# Reshaping a nanobody's interface with the ribonuclease P protein

The starting design was a nanobody modelled against the protein component of ribonuclease P from Pseudomonadota.

Target: MISSDSSHQQRLRPSQRMHSARDFSACMQNGRRLNGALFRICVRFSSDPETPETPLARIGFAISRKVDKRAVVRNRLKRIAREMFRQHSDLLAGDYVVMAKTEAASADGQALRADLQRLLQRLSR

Starting nanobody: QVQLQESGGGLVQAGGSLRLSCAASGSTGSISAGTWYRQAPGKQREWVATMTKVSYLLYASSVEGRFTLSRDNAKNTVYLQMNSLKPEDTAVYYCNLYINSRNYWGQGTQVTVSS

Predicted starting complex, target first:
């Protein structure tokens, strides 16, 4: 390995984001749903998990305008979820689509982070 | 070095039951996650069930309610109890265990469900 880039810890790498509409649809249609108080996560585990030091878990979002029509609110929810996903480097390999309940739009950051923490801990290896 | 030994496969009639075992030998750490996959002839390998680090259990929709994961930490073993088996459950079943930050694969065990 040529180098380890510590700036990775601040942002998701391209390999950590879902890019394929096909993979996104497969997760939404065939994944398992985990419900929290404020968030919902649909996960489709990889059929060929990697064994590197960094697990291959990818995040996508399906935060509906029904949660809040204001983009700033939806983007805040996405940002918090990306931060929590990045902090959980031990997630099982697979595709994770994060959805929000309408209650999330008015919840404070501590409550949002606590809900995601509980959900992501269940999906750790 | 760690090796996985899968057992419990075989031939069974539809409606029957089998229990698969996946035992880790040579390990100095505990199993932090365990996953079963299966592959039928001519098909892609598919996820069946996962036990996570906190012992949270997830199942593919095709097996939920019929298959049950469990573990025995003293034996470093994960089990898959398969009840109400159907011909479409016929496949080679593979165990993957996450131990000491590494994934280990078993060799596969054949499960055949006759109608």
């Amino acid at each position: 390995m040529i180098s380890s880039d510590s700036s990775h810890q601040q942002r998701l790498r391209p390999s950590q984001r879902m890019h394929s509409a096909r993979d996104f649809s497969a997760c939404m249609q065939n994944g398992r749903r985990l419900n929290g108080a404020l968030f919902r996560i649909c996960v489709r585990f990889s059929s060929d998990p990697e064994t590197p030091e960094t697990p291959l878990a990818r995040i996508g979002f399906a935060i509906s305008r029904k949660v809040d029509k204001r983009a700033v609110v939806r983007n805040r929810l996405k940002r918090i979820a990306r931060e929590m996903f990045r902090q959980h480097s031990d997630l099982l390999a697979g595709d994770y689509v994060v959805m929000a309940k309408t209650e999330a739009a008015s919840a404070d950051g501590q409550a949002l982070r606590a809900d995601l923490q509980r959900l992501l801990q269940r999906l750790s290896r | 070095q760690v090796q996985l030994q899968e057992s419990g496969g075989g031939l069974v009639q539809a409606g029957g039951s089998l229990r698969l075992s996946c035992a880790a030998s040579g390990s100095t750490g505990s199993i932090s996650a365990g996953t079963w996959y299966r592959q039928a002839p001519g098909k892609q390998r598919e996820w069946v069930a996962t036990m996570t680090k906190v012992s949270y259990l997830l199942y593919a929709s095709s097996v939920e309610g019929r298959f049950t994961l469990s573990r025995d930490n003293a034996k470093n073993t994960v089990y898959l109890q398969m009840n109400s088996l159907k011909p479409e459950d016929t496949a080679v079943y593979y165990c993957n265990l996450y131990i000491n930050s590494r994934n280990y694969w078993g060799q596969g065990t054949q499960v055949t469900v006759s109608s």

The nanobody's CDR2 lay across the target's terminal stretch, Arg122 to Arg125, and a hydrophobic patch of Leu34, Phe45 and Leu92. CDR1 and CDR3 met target Arg125, while the framework reached Arg32, Phe45 and the loop around Pro49. Numbering is sequential, with no antibody scheme.

All structures and rankings here came from computation, not from measurements of binding. Each trial altered the nanobody and was compared with the parent sequence, the best design up to that point.

## 1. Tyr56Phe/Tyr98Lys

Tyr56 in CDR2 rested against target Leu34 and Arg122, and Tyr98 in CDR3 against Arg125. The variant ranked far lower and could not be placed reliably. Losing the ring beside Arg125 may have hurt, but the substitutions were not separated.

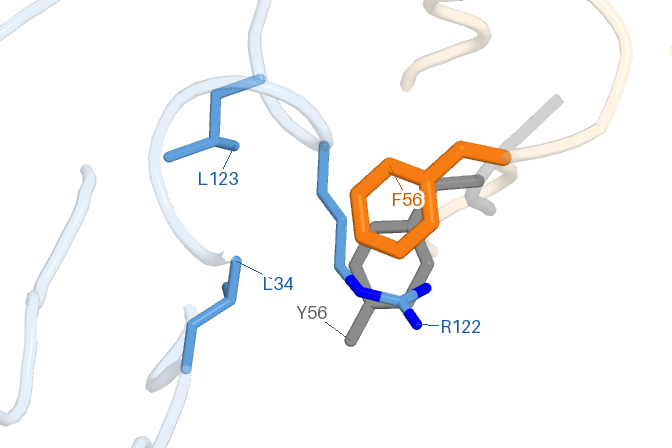
Tyr56Phe near Leu34 and Arg122, with the old side chain gray, the new one orange and target residues blue. Each close-up shows one of several predicted models, with close polar atoms joined by dashes; the text follows the consensus of the predictions, so the two can differ.

## 2. Ala33Ile/Thr52Asp

Ala33 in CDR1 touched target Arg125; Thr52 in CDR2 met Leu92 and hydrogen-bonded to the Arg122 backbone. This pair ranked far lower, with an uncertain binding mode. Added bulk at 33 or a charge beside Leu92 could have been responsible.

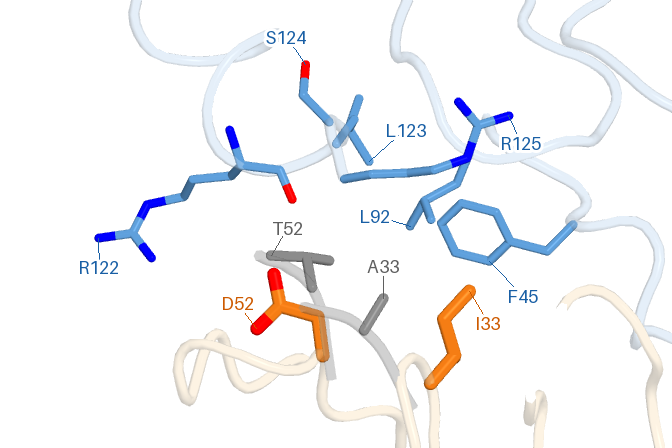
Ala33Ile/Thr52Asp near Leu92, Arg122 and Arg125.

## 3. Thr50Leu/Tyr59Met

In CDR2, Thr50 contacted target Leu92, and Tyr59's backbone hydrogen-bonded to Arg32. The design ranked far lower. No dependable model emerged to show why, though leucine may have crowded Leu92.

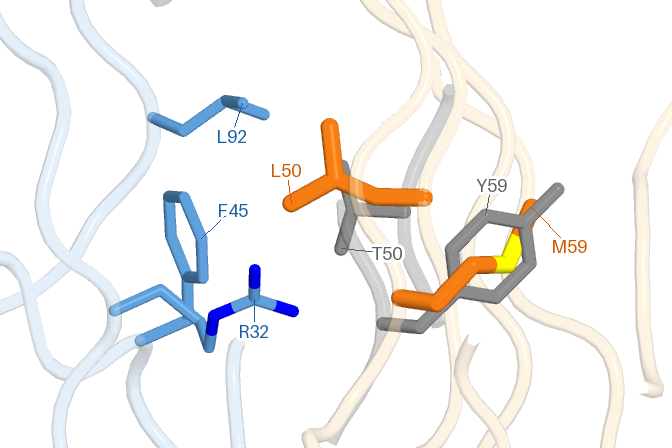
Thr50Leu/Tyr59Met near Arg32 and Leu92.

## 4. Leu58Val

Leu58 in CDR2 leaned on Phe45, in a target strand. Valine ranked far lower and left the nanobody's placement unclear. The shorter side chain probably could not fill the hydrophobic patch.

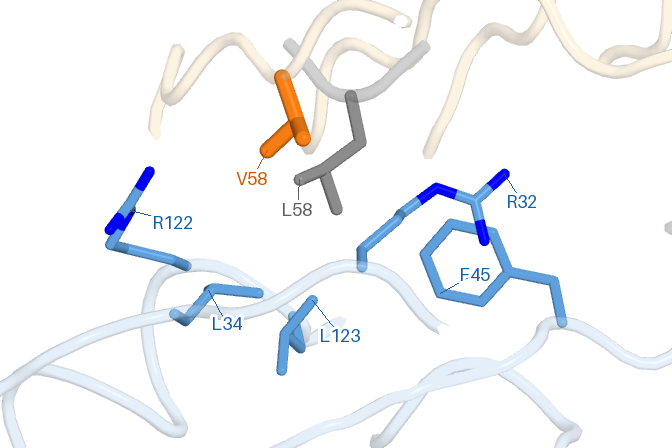
Leu58Val near Leu34 and Phe45.

## 5. Thr52Ile

Thr52 sat against target Leu92 and Arg122, bonding to the latter's backbone. With isoleucine, the design ranked far lower and had no trustworthy orientation. Trading a hydroxyl for hydrocarbon likely removed that bond while adding bulk.

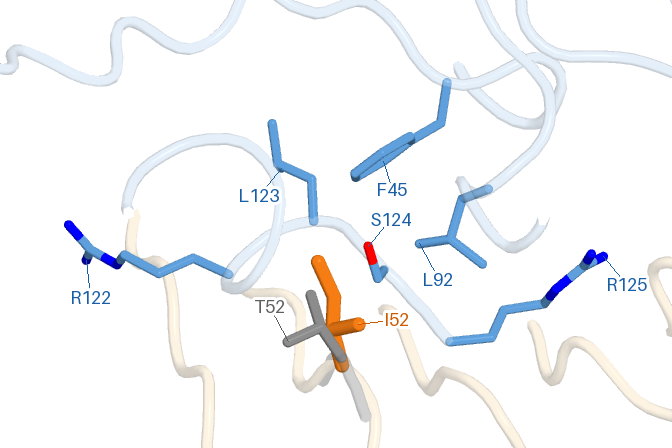
Thr52Ile near Leu92 and Arg122.

## 6. Tyr98Ser/Asn103Pro

In CDR3, Tyr98 lay against target Arg125, and Asn103 grazed Glu50 and Arg125. Together the substitutions ranked lower. Ser98 still reached Arg125, Pro103 met Glu50, and the contact with target Pro49 passed from framework Tyr37 to Arg45. Serine may have covered the arginine less well than a ring.

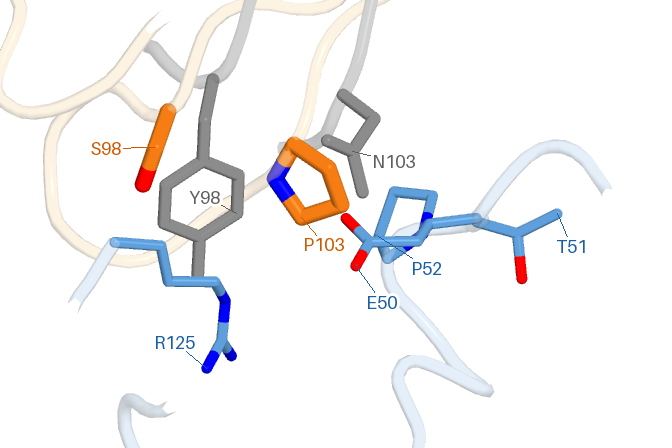
Tyr98Ser/Asn103Pro near Glu50 and Arg125.

## 7. Ala33Ser/Asn103Ser

Ala33 touched target Arg125, while Asn103 only brushed it and Glu50. The double serine variant ranked higher and became the parent sequence. Ser33 kept its contact, Ser103 skimmed Glu50, and nanobody Lys53 lost its salt bridge to target Asp90. These contacts did not explain the gain.

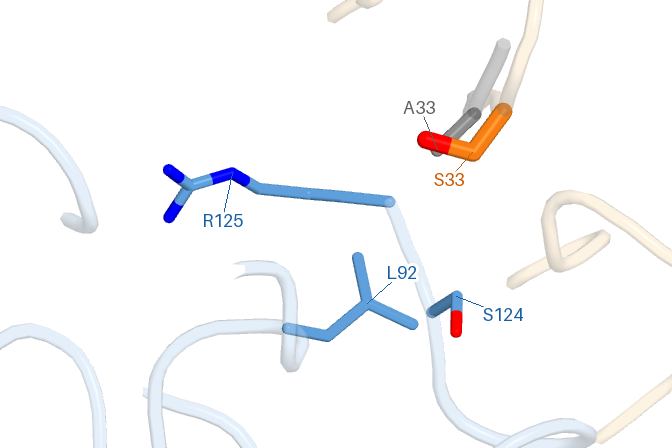
Ala33Ser near Ser124 and Arg125.

## 8. Lys53Gln

Lys53 in CDR2 lay along target Ser124 and Arg125, with a backbone-to-backbone hydrogen bond to Ser124. Glutamine ranked lower, although it preserved all of this. A positive charge near target Asp90 may have helped even without a steady salt bridge.

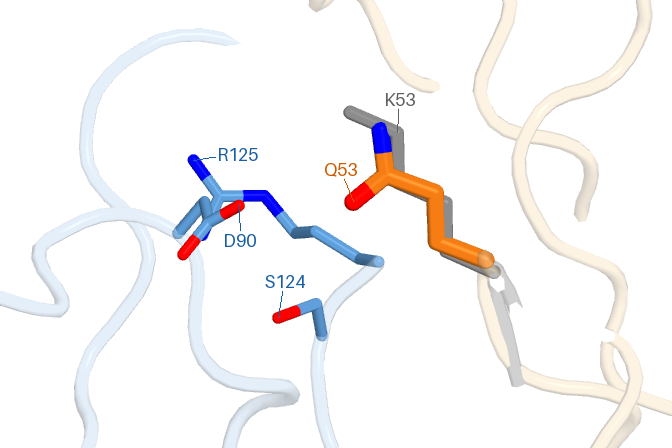
Lys53Gln near Asp90, Ser124 and Arg125.

## 9. Ser33Gly/Val54Leu

Ser33 met target Arg125, and Val54 in CDR2 met Arg122. The result ranked far lower. The nanobody shifted: Gly33 had no lasting contact, and Leu54 touched Gln121 instead. Lys53 regained Asp90, but Thr52 left target Leu92 and Tyr56 left Leu34, suggesting poorer seating on the hydrophobic patch.

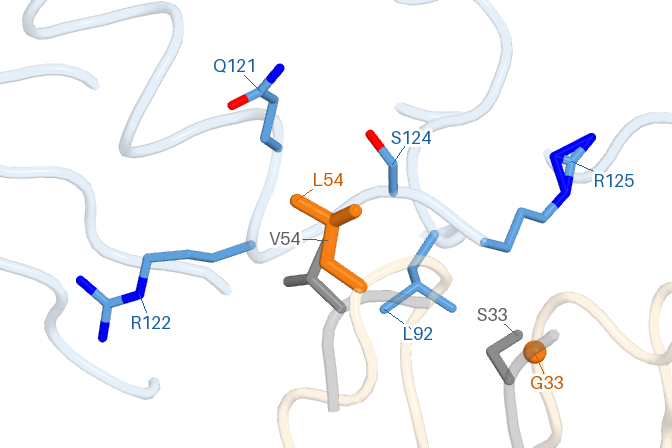
Ser33Gly/Val54Leu near Gln121, Arg122 and Arg125.

## 10. Tyr56Glu/Leu58Phe

Tyr56 contacted target Leu34 and Arg122, and Leu58 contacted Phe45. This combination ranked higher and was carried forward. Glu56 formed a salt bridge with Arg122, while Phe58 spread across Arg32, Leu34, Phe45 and Leu123. Lys53's bridge to Asp90 returned, though framework Tyr37 lost a hydrogen bond to the target's Ser46 backbone. Charge pairing and fuller hydrophobic coverage could both have contributed.

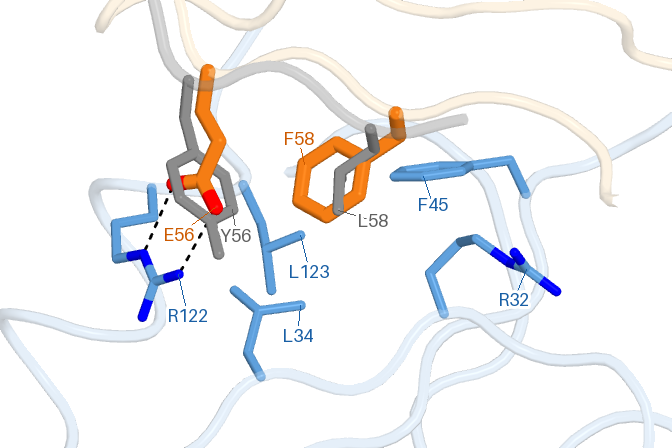
Tyr56Glu/Leu58Phe near Leu34, Phe45, Arg122 and Leu123.

## 11. Thr52Met/Lys53Leu

Thr52 bonded to the target's Arg122 backbone; Lys53 bonded to Ser124 and paired with Asp90. Replacing both ranked far lower. In a displaced complex, Met52 reached Phe45 and Leu123, and Leu53 scarcely met Gln121 and Arg122. Framework Tyr37 gained hydrogen bonds, but Ser33, Trp47 and Thr50 lost contacts. The vanished polar bonds had probably held CDR2 in register.

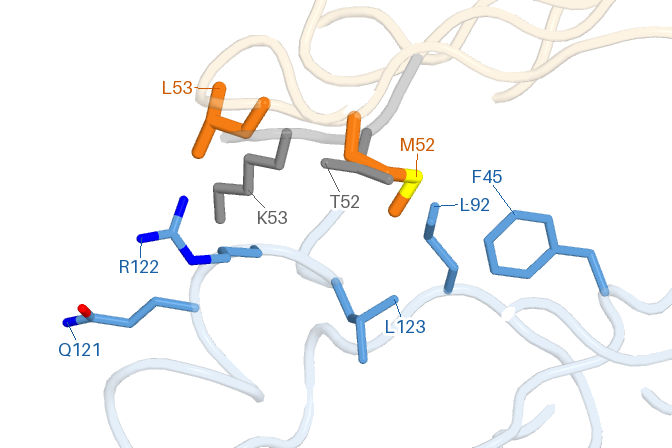
Thr52Met/Lys53Leu near Phe45, Arg122 and Leu123, with the earlier binder overlaid on the new pose.

## 12. Tyr98His/Ser103Arg

Tyr98 rested on target Arg125, whereas Ser103 had no consistent partner. The variant ranked lower, even though His98 retained the contact and Arg103 formed a salt bridge with Glu50. An exposed ion pair may have added too little to offset the smaller ring.

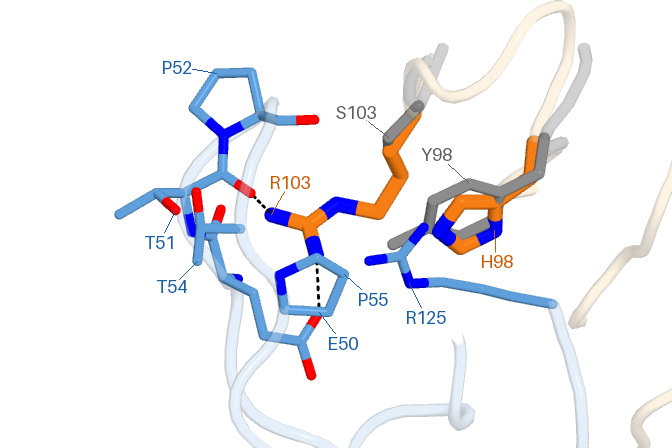
Tyr98His/Ser103Arg near Glu50 and Arg125.

## 13. Phe58Ile

Phe58 covered target Arg32, Leu34, Phe45 and Leu123. Isoleucine ranked lower. It kept Arg32 and Phe45 but missed the leucines, suggesting that the ring's breadth mattered.

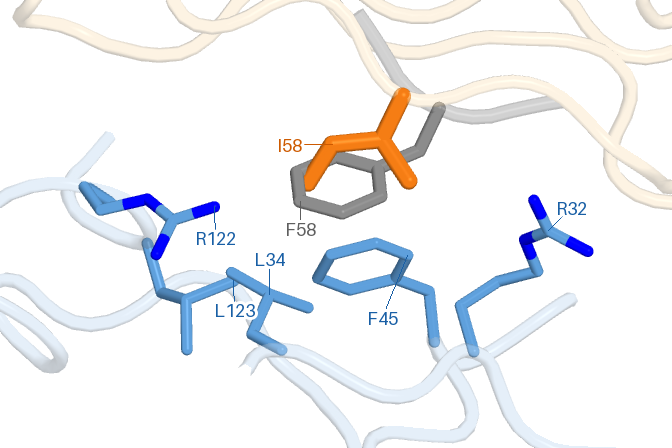
Phe58Ile near Arg32, Leu34, Phe45 and Leu123.

## 14. Ser33Ile/Tyr59Trp

Ser33 adjoined target Arg125, and Tyr59's backbone bonded to Arg32. The larger pair ranked far lower, without a credible docked arrangement. Isoleucine at 33 had also featured in trial 2, hinting at limited room, although tryptophan could have contributed.

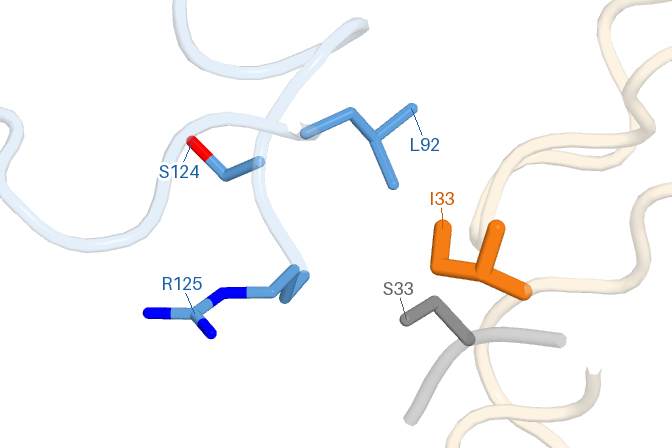
Ser33Ile near Leu92 and Arg125.

## 15. Lys53Tyr

Lys53 engaged target Asp90, Ser124 and Arg125. With tyrosine there, the design ranked lower. The Ser124 interactions survived, but the salt bridge and Arg125 contact disappeared. As with glutamine, losing the positive charge was a plausible cause.

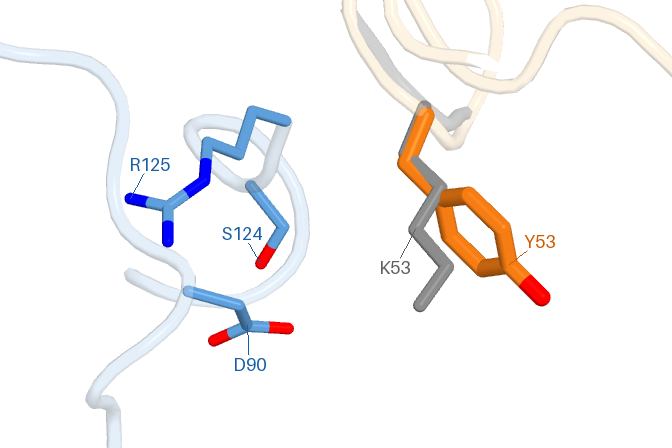
Lys53Tyr near Asp90, Ser124 and Arg125.

## 16. Ser33Glu/Tyr98Glu

Ser33 and Tyr98 both contacted target Arg125. The glutamate pair ranked far lower, and its position on the target was unresolved. Although opposite in charge to arginine, the glutamates may have fitted poorly or repelled the carboxylate that ends the target chain.

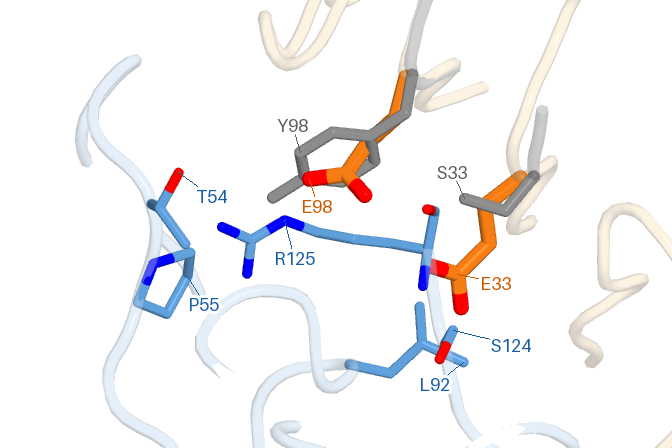
Ser33Glu/Tyr98Glu near Ser124 and Arg125, with the variant overlaid on the earlier design's pose.

## 17. Thr35Tyr/Val54Trp

Thr35 in CDR1 made no regular target contact, and Val54 touched Arg122. The aromatic pair ranked lower. Tyr35 reached Phe45, Pro49 and Leu92 and bonded to the Ala93 backbone; Trp54 kept Arg122 and bonded to the Gln121 backbone. However, Thr50 moved from Leu92 to Phe45, Thr52 stopped pressing against Arg122, and Lys53 lost Asp90. The added bulk seemingly disturbed its neighbors.

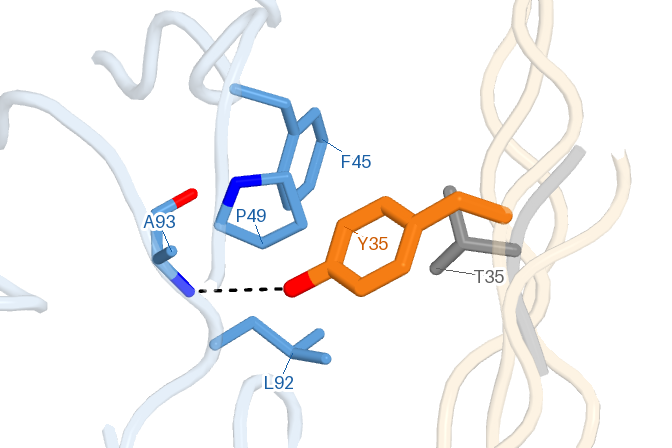
Thr35Tyr near Phe45, Pro49, Leu92 and Ala93.

## 18. Thr52Ser

Thr52 touched target Leu92 and Arg122 and hydrogen-bonded to the Arg122 backbone. Serine ranked higher and was kept. It gave up the close packing but preserved the bond, and nanobody Ser32 gained a hydrogen bond to the Arg125 backbone. Dropping a methyl group perhaps let the loops settle closer.

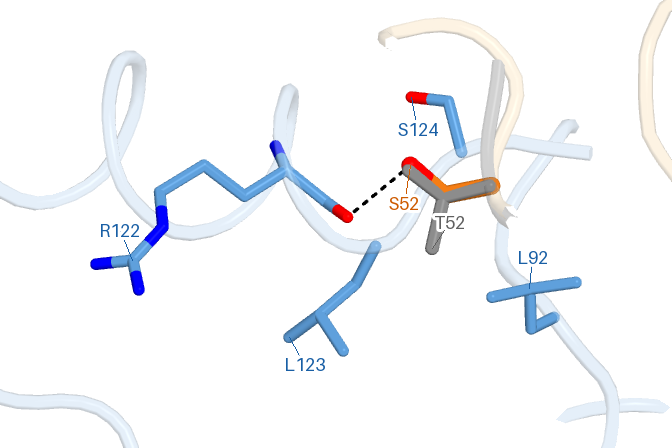
Thr52Ser near Leu92 and Arg122.

## The resulting design

The best design carried Ala33Ser/Thr52Ser/Tyr56Glu/Leu58Phe/Asn103Ser. It ranked far higher than the start, with a confidently predicted interface.

Final nanobody: QVQLQESGGGLVQAGGSLRLSCAASGSTGSISSGTWYRQAPGKQREWVATMSKVSELFYASSVEGRFTLSRDNAKNTVYLQMNSLKPEDTAVYYCNLYINSRSYWGQGTQVTVSS

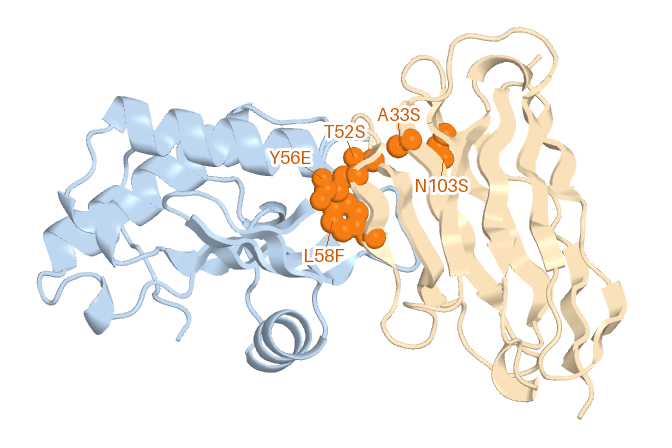
The final complex, with the target pale blue, the binder pale orange and side chains differing from the start as orange spheres.

## What the predictions favored

The predicted interface centered on CDR2. Binder position 58 favored a broad aromatic side chain over target Leu34, Phe45 and Leu123, accompanied by glutamate at 56 facing Arg122. Position 52 favored a small hydroxyl residue bonding to the Arg122 backbone, and 53 favored lysine, even though its bridge to Asp90 came and went.

Around target Arg125, the best designs kept a small residue at 33 and tyrosine at 98, though neither position was varied alone. Framework Tyr37, Arg45, Trp47 and Trp105 supported the target's Ser47 to Glu50 loop, and Glu64 paired with Arg32.

The predictions argued against smaller aliphatic residues at 58, larger hydrophobic ones at 52 and neutral replacements at 53. More tentatively, they disfavored bulk at 33, 35 and 54, and new contacts that displaced established ones.